Editing a minibinder against a clostridial GNAT acetyltransferase

A loop phenylalanine stood out at this site on a GNAT family N-acetyltransferase from Clostridia, next to hydrophobic strands and a scattering of charged residues. The binder was a helical protein of 90 residues. None of these binders was made or tested, so every structure and outcome is a prediction.

Target: MIKVIELAKNQHLDNCYRILMQSQLGEVYFADKSPMKMMQKGIENKEIYVCLNQQDEILGFLWVELSGTFDKYPYLHMIVIDENVRGKGIGKKLLSHFEEVITSDYDKVFLMVGDFNKRAKRLYEELDYKVVGMIPNFYKEGVTEYLMYKTKDTIE

Starting binder: KSKEERKEEMKKRFEKAREYLENAFEEVVKDHGLSRALTEAGRNKMDEIYRAYAKKAEKADDEDEENEAYRRFVIEVFLLIYLIQERAKK

The predicted pose of the binder on its target:
Amino acid sequence: MIKVIELAKNQHLDNCYRILMQSQLGEVYFADKSPMKMMQKGIENKEIYVCLNQQDEILGFLWVELSGTFDKYPYLHMIVIDENVRGKGIGKKLLSHFEEVITSDYDKVFLMVGDFNKRAKRLYEELDYKVVGMIPNFYKEGVTEYLMYKTKDTIE
Amino acid sequence: KSKEERKEEMKKRFEKAREYLENAFEEVVKDHGLSRALTEAGRNKMDEIYRAYAKKAEKADDEDEENEAYRRFVIEVFLLIYLIQERAKK
């Protein structure tokens, strides 16, 4: 049961780190390097949002860069769900919060998704994200990243 | 790895991505018949973005800052190419 989605605080860092490192994203992107310093900066820059249950336990988090490219389009850097609570629609609720609350003033949003992450890519496609382009070996050798976007003016 | 080895690897990543993105832009030029003026403006802007972020990565204190500069470089060039392509469709 989701209580609230709110900006992460320093006290959330260790648990967000653990959730990320236990995920497929952690396995693929961070096996050889720690994201801890990067995540700390993300919290300090007010870019990370945590999803909390009634016991204030972290169910997942999302990472948004509102001043993304050209200071015009938000970029969804990461969305990560605690492995123990997957399959309960938390990812879709985090994406709804991203689209409807965090980026409410923007008509377009962008993200990248690695080719190994087929479940996330299918979810984005179900939510009307379109592939804009792809770049092989962008962050990790052997991984192709899909750049996707959504125009939110279709609310009507 | 030494700091200098990481900087050299990052420089190679920037150059590889630059080449890929330049080829992607040239496909847009060809496919949409962009004017000479728009093509030159696009190339100049891509080069400007490349130099700014490559310089930022060279001056970065640690690997996370280097990776952020690299990511922003690639995203901004892709978005530039996308926006030019969308404009050409009109």

The starting binder served as the first lead, and each mutant was built on the current lead and compared with it. Edited positions always belong to the binder.

Mutant 1. Val77Ala shortened a third-helix residue that had no steady contact with the target. With this edit, the modelled complex held much as before. Alanine made no contact either, so the lead kept valine.

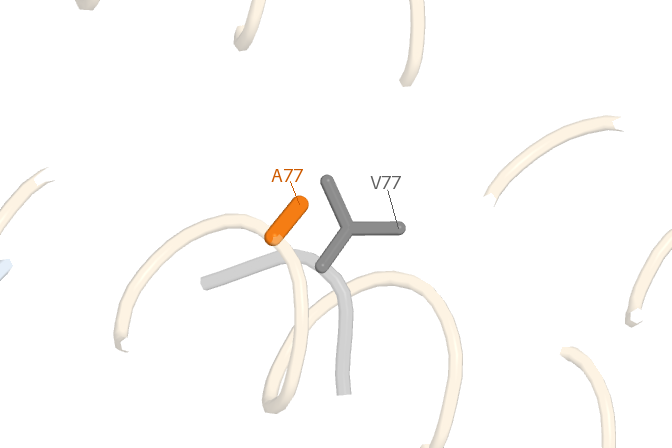
Val77Ala, with no target residue near enough to draw; close-ups show old side chains in gray, new ones in orange and target residues in blue. Dashes in these pictures mark polar contacts in a single prediction; a bond that most other predictions lack is treated as absent in the text.

Mutant 2. Next came Asp62Glu, at a loop residue salt-bridged to target Lys37. Predicted call: essentially no effect. Glutamate kept the charge and the bridge, while binder Asp64 paired with target Lys41. The lead stayed.

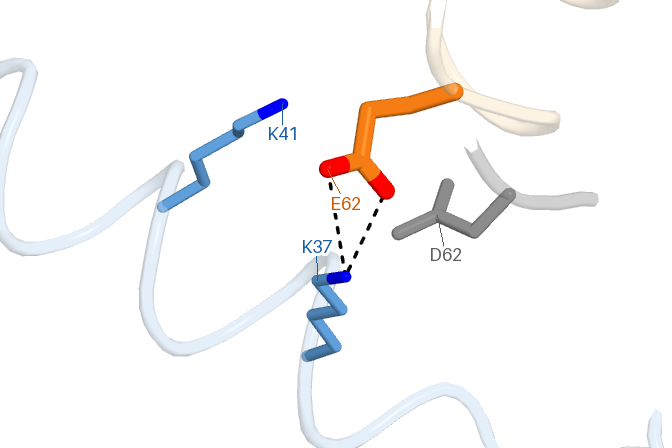
Asp62Glu with target Lys37 and Lys41.

Mutant 3. Asp62Ser replaced that same bridging aspartate, and Glu76Arg replaced a third-helix residue that grazed target Phe70. The bottom line was poorer predicted binding, and both were dropped. Serine lost the bridge and arginine rested against Phe70, but this mutant alone could not apportion the loss.

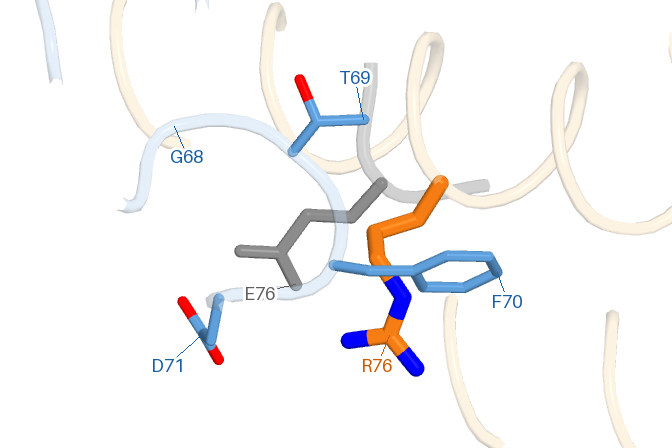
Glu76Arg with target Gly68, Thr69, Phe70 and Asp71.

Mutant 4. Asp64Asn neutralized a third-helix residue that brushed target Ser34, Lys37 and Met38. Compared with the current lead, computed affinity was about the same. Asparagine settled against Met38, apparently to little effect, and was not kept.

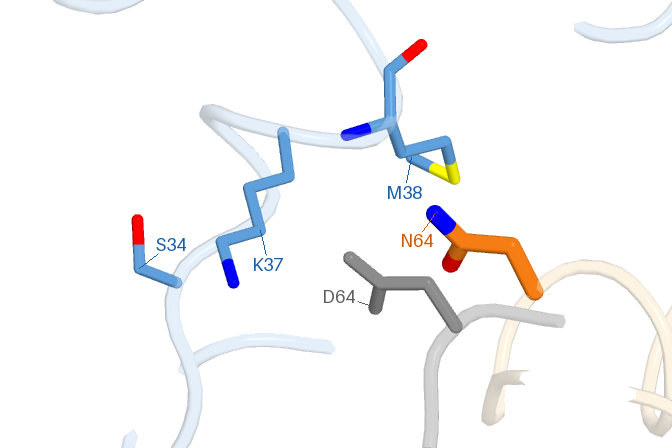
Asp64Asn with target Ser34, Lys37 and Met38.

Mutant 5. Glu76Arg, on its own, reversed the charge at the edge of target Phe70. It was predicted to be detrimental and was discarded. Arginine again lay against the ring, so the contacts did not explain the loss, but this edit could have accounted for mutant 3.

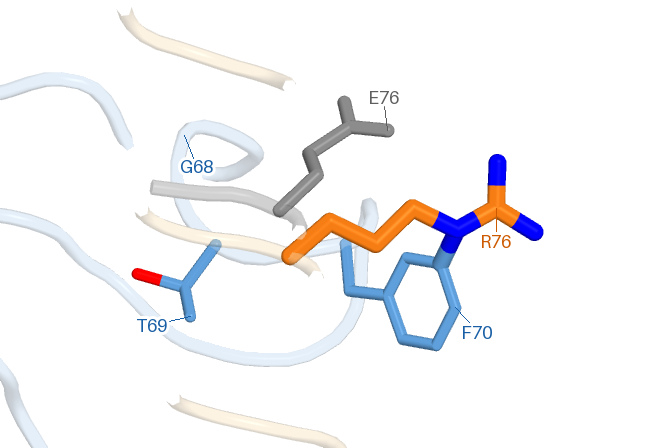
Glu76Arg with target Gly68, Thr69 and Phe70.

Mutant 6. Lys16Arg changed a first-helix residue that only just reached target Asn137. The predicted complex stayed about as strong, leaving the lead in place. Arginine bridged to target Glu141, but exposed ion pairs compete with water, which may explain the lack of benefit.

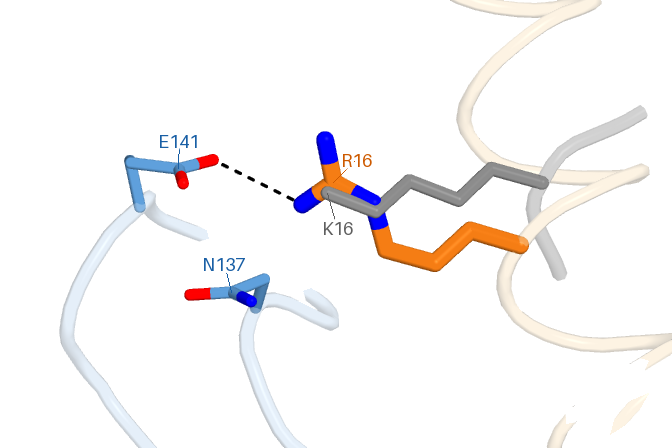
Lys16Arg with target Asn137 and Glu141.

Mutant 7. Glu63Lys and Phe78His came together in the third helix, where the glutamate skimmed target Lys33 and the phenylalanine lay on target Met134, Ile135 and Leu147. Predicted call: reduced binding, so neither was kept. No reliable bound arrangement emerged. A polar ring on a hydrophobic patch was a plausible cause, as was repulsion from Lys33.

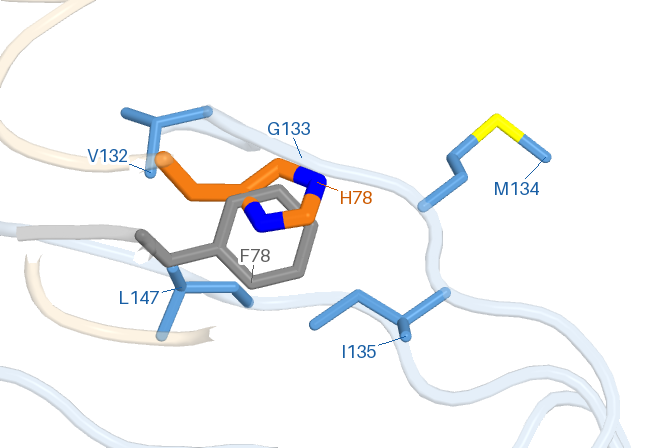
Phe78His with target Val132, Gly133, Met134, Ile135 and Leu147.

Mutant 8. Asp64Leu and Phe78Leu replaced the aspartate near target Met38 and the ring on target Met134, Ile135 and Leu147. The bottom line was greatly improved predicted binding, and this became the current lead. Leu64 packed against target Met38 and Lys41, and Leu78 against Gly133, Met134 and Leu147, while binder Tyr82 left target Tyr149. Leucine may have fitted the strands more snugly at 78 and covered Met38 better at 64, but neither edit was tried alone.

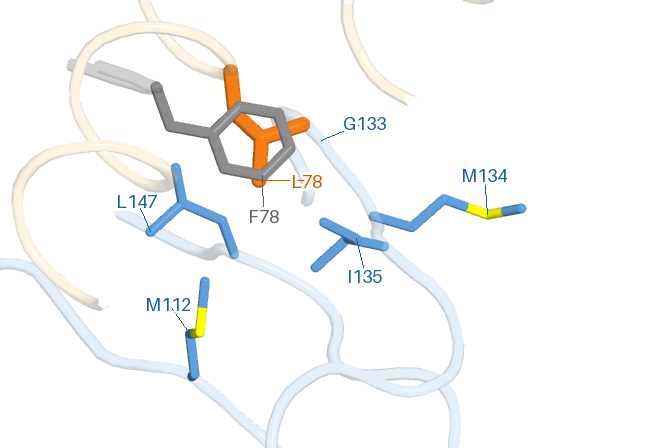
Phe78Leu with target Met112, Gly133, Met134, Ile135 and Leu147.

Mutant 9. Arg13His altered a first-helix residue hydrogen-bonded to the backbone of target Phe138. Against the current lead, predicted affinity hardly changed. The shorter histidine made no lasting contact, suggesting that the bond was dispensable. Arginine stayed.

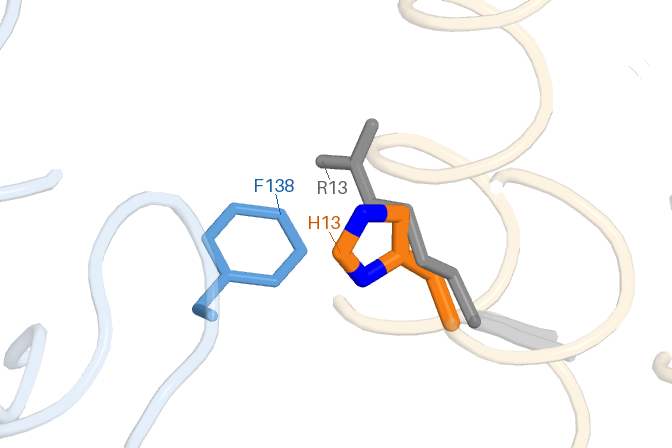
Arg13His with target Phe138.

Mutant 10. Asp62Asn removed an acid now paired with target Lys41, and Leu64Arg replaced the leucine on target Met38 and Lys41. The pair was predicted to be neutral and was not adopted. Asn62 lost contact, Arg64 bridged to target Glu47, and binder Tyr82 hydrogen-bonded to target Lys130. Either the gains offset the losses or these positions mattered little.

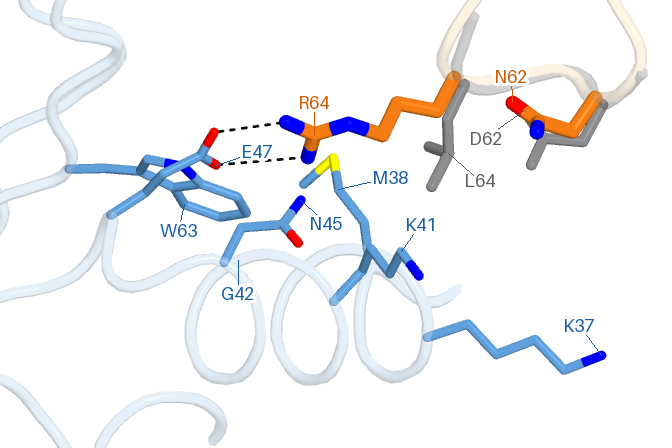
Leu64Arg and Asp62Asn with target Lys37, Met38, Lys41, Glu47 and Trp63.

Mutant 11. Ile75Thr put a smaller, more polar residue where the third helix met target Tyr75, Met112 and Leu147. The modelled complex held about as well, and the lead stood. Threonine, branched like isoleucine, kept Met112 and Leu147, which was perhaps enough. Binder Glu76 gained a hydrogen bond to the target Phe70 backbone, while binder Glu68 neared the like-charged target Glu47.

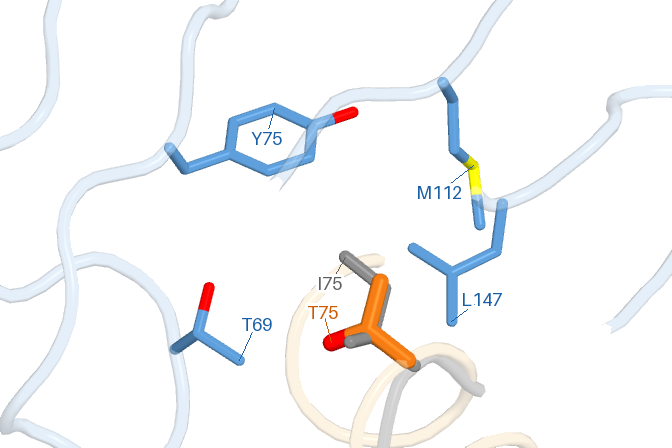
Ile75Thr with target Thr69, Tyr75, Met112 and Leu147.

Mutant 12. Lys16Ile changed a residue by then without steady contact, and Leu64Phe enlarged the one on target Met38 and Lys41. Predicted call: no real difference, so neither was retained. Ile16 stayed clear of the target, Phe64 covered the same two residues, and binder Tyr82 again reached target Lys130. Position 64 seemed to have room to spare.

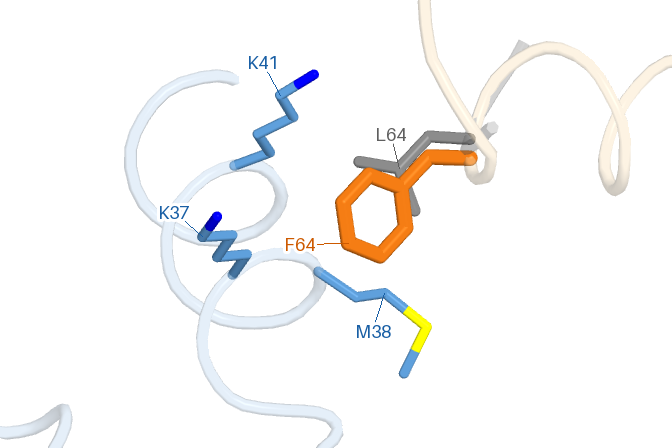
Leu64Phe with target Lys37, Met38 and Lys41.

Mutant 13. Tyr82Leu replaced a third-helix ring resting on target Val132. The bottom line was poorer predicted binding, so tyrosine stayed. Leucine still touched Val132, while binder Leu64 reached target Trp63 and binder Arg13 neared the like-charged target Lys33. These shifts gave no clear explanation, though the broader tyrosine may have covered the strand better.

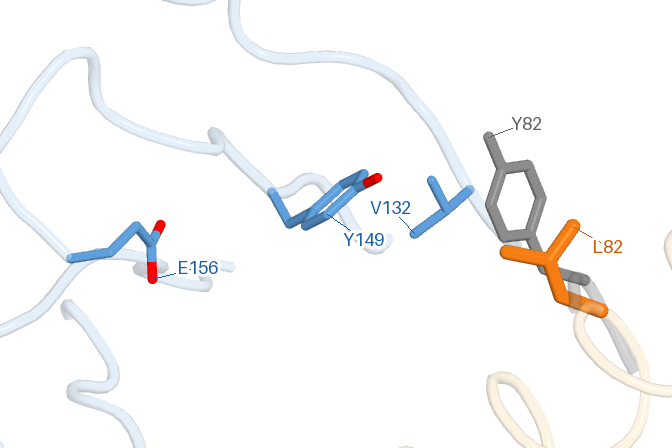
Tyr82Leu with target Val132, Tyr149 and Glu156.

Mutant 14. Ile75Tyr put a ring where isoleucine met target Tyr75, Met112 and Leu147. Relative to the current lead, computed affinity fell sharply, and the edit was rejected. Only the Leu147 contact survived, and binder Arg71 lost its hydrogen bond to the target Gly68 backbone. Since threonine had been tolerated, excess bulk was the likely problem.

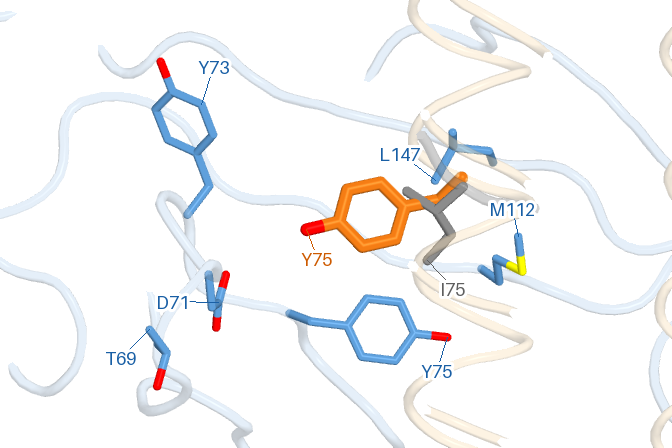
Ile75Tyr with target Thr69, Tyr75, Met112 and Leu147.

Mutant 15. Arg72Tyr replaced a third-helix residue that bridged to target Asp71, lay on Gly68 and hydrogen-bonded to the Ser67 backbone. Leu78Ala trimmed the side chain on target Gly133, Met134 and Leu147. Together they were predicted to be highly detrimental, and both were dropped. Tyr72 kept Gly68 and hydrogen-bonded to target Glu65, but Ala78 merely grazed Val132 and Leu147. Binder Arg71 lost its Gly68 bond, and binder Tyr82 regained target Tyr149. A hydrophobic gap, the missing salt bridge or both could have been responsible.

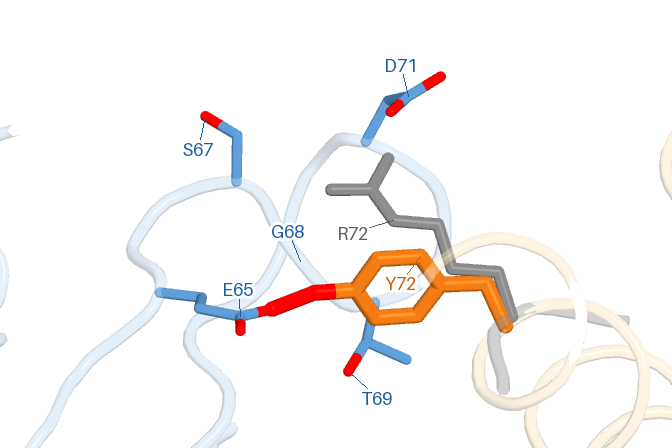
Arg72Tyr with target Glu65, Ser67, Gly68, Thr69 and Asp71.

Mutant 16. Glu68Arg reversed a third-helix charge that sat close to target Glu65. Owing to this edit, the predicted complex strengthened, and the mutant became the current lead. Arginine lay along Glu65 and bridged to both it and target Glu47, so turning repulsion into attraction was the likely reason. Binder Tyr82 gained the bond to target Lys130, while binder Arg72 lost its bond to target Ser67.

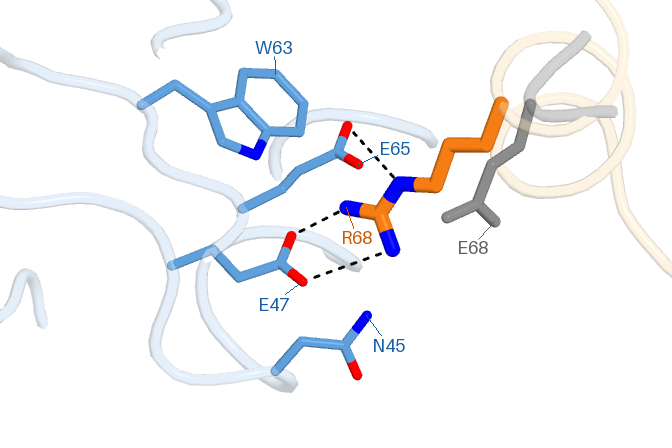
Glu68Arg with target Asn45, Glu47, Trp63 and Glu65.

Mutant 17. Binder Tyr70Leu replaced a third-helix residue that both leaned on target Phe138 and hydrogen-bonded to its backbone. Predicted call: little change, so tyrosine stayed. Leucine kept only the packing, and binder Lys56 bridged to target Asp71. The hydrogen bond appeared nonessential, or the new bridge compensated.

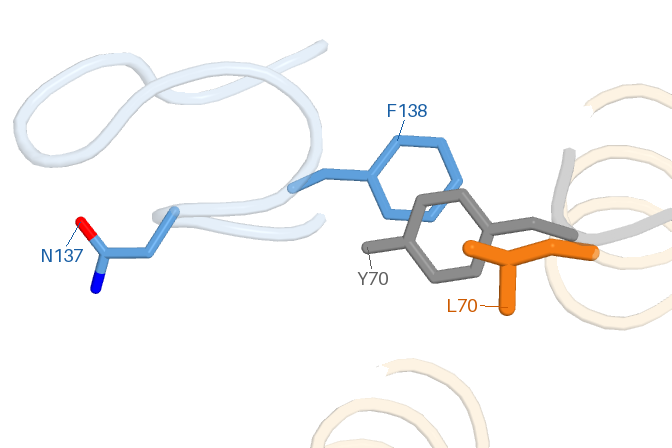
Tyr70Leu with target Asn137 and Phe138.

Mutant 18. Ala52Lys lengthened a second-helix residue with no steady target contact. The bottom line was that predicted binding was about the same, and the lead stood. Lysine bridged to target Asp71, possibly adding little because binder Arg72 already paired with that acid in the lead.

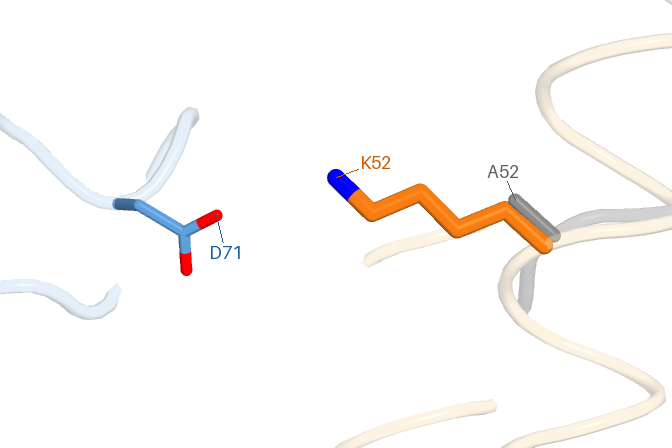
Ala52Lys with target Asp71.

The best design overall was mutant 16, carrying Asp64Leu, Glu68Arg and Phe78Leu. It had a confidently modelled interface and was predicted to bind far better than the starting binder.

Final binder: KSKEERKEEMKKRFEKAREYLENAFEEVVKDHGLSRALTEAGRNKMDEIYRAYAKKAEKADDELEENRAYRRFVIEVLLLIYLIQERAKK

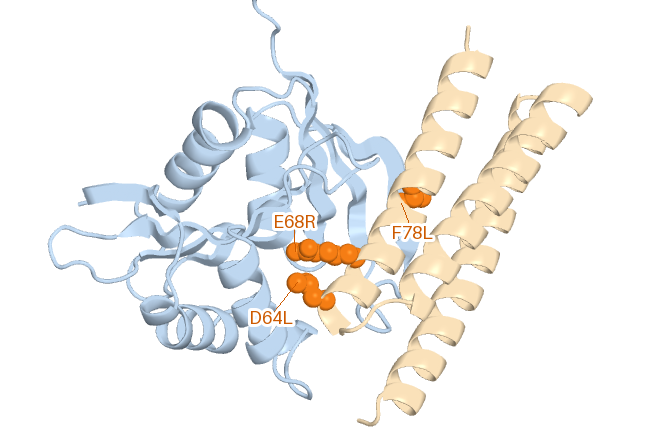
The final complex, with the target in pale blue, the binder in pale orange and the side chains changed from the start as orange spheres.

The predictions favored a helix laying compact hydrophobic side chains on the target's strands: Ile75 on target Tyr75, Met112 and Leu147, and Leu78 on Gly133, Met134 and Leu147. Binder Tyr82 was preferred over leucine beside target Val132. Binder Tyr20, Val74 and Leu79 extended the packing to target Ile135, Phe138, Phe70 and Phe110, but were never varied.

Beside that core, the models favored positive charge facing target Glu47, Glu65 and Asp71, supplied by binder Arg68, Arg71 and Arg72, with the evidence clearest at 68. Leucine or phenylalanine suited position 64, although arginine was also tolerated in a double mutant. Extra salt bridges from 16 or 52 brought no predicted gain.

The predictions argued against a bulky ring at 75, arginine at 76 and an acid at 68. Histidine and alanine at 78 also looked risky, though each was seen only alongside a second edit.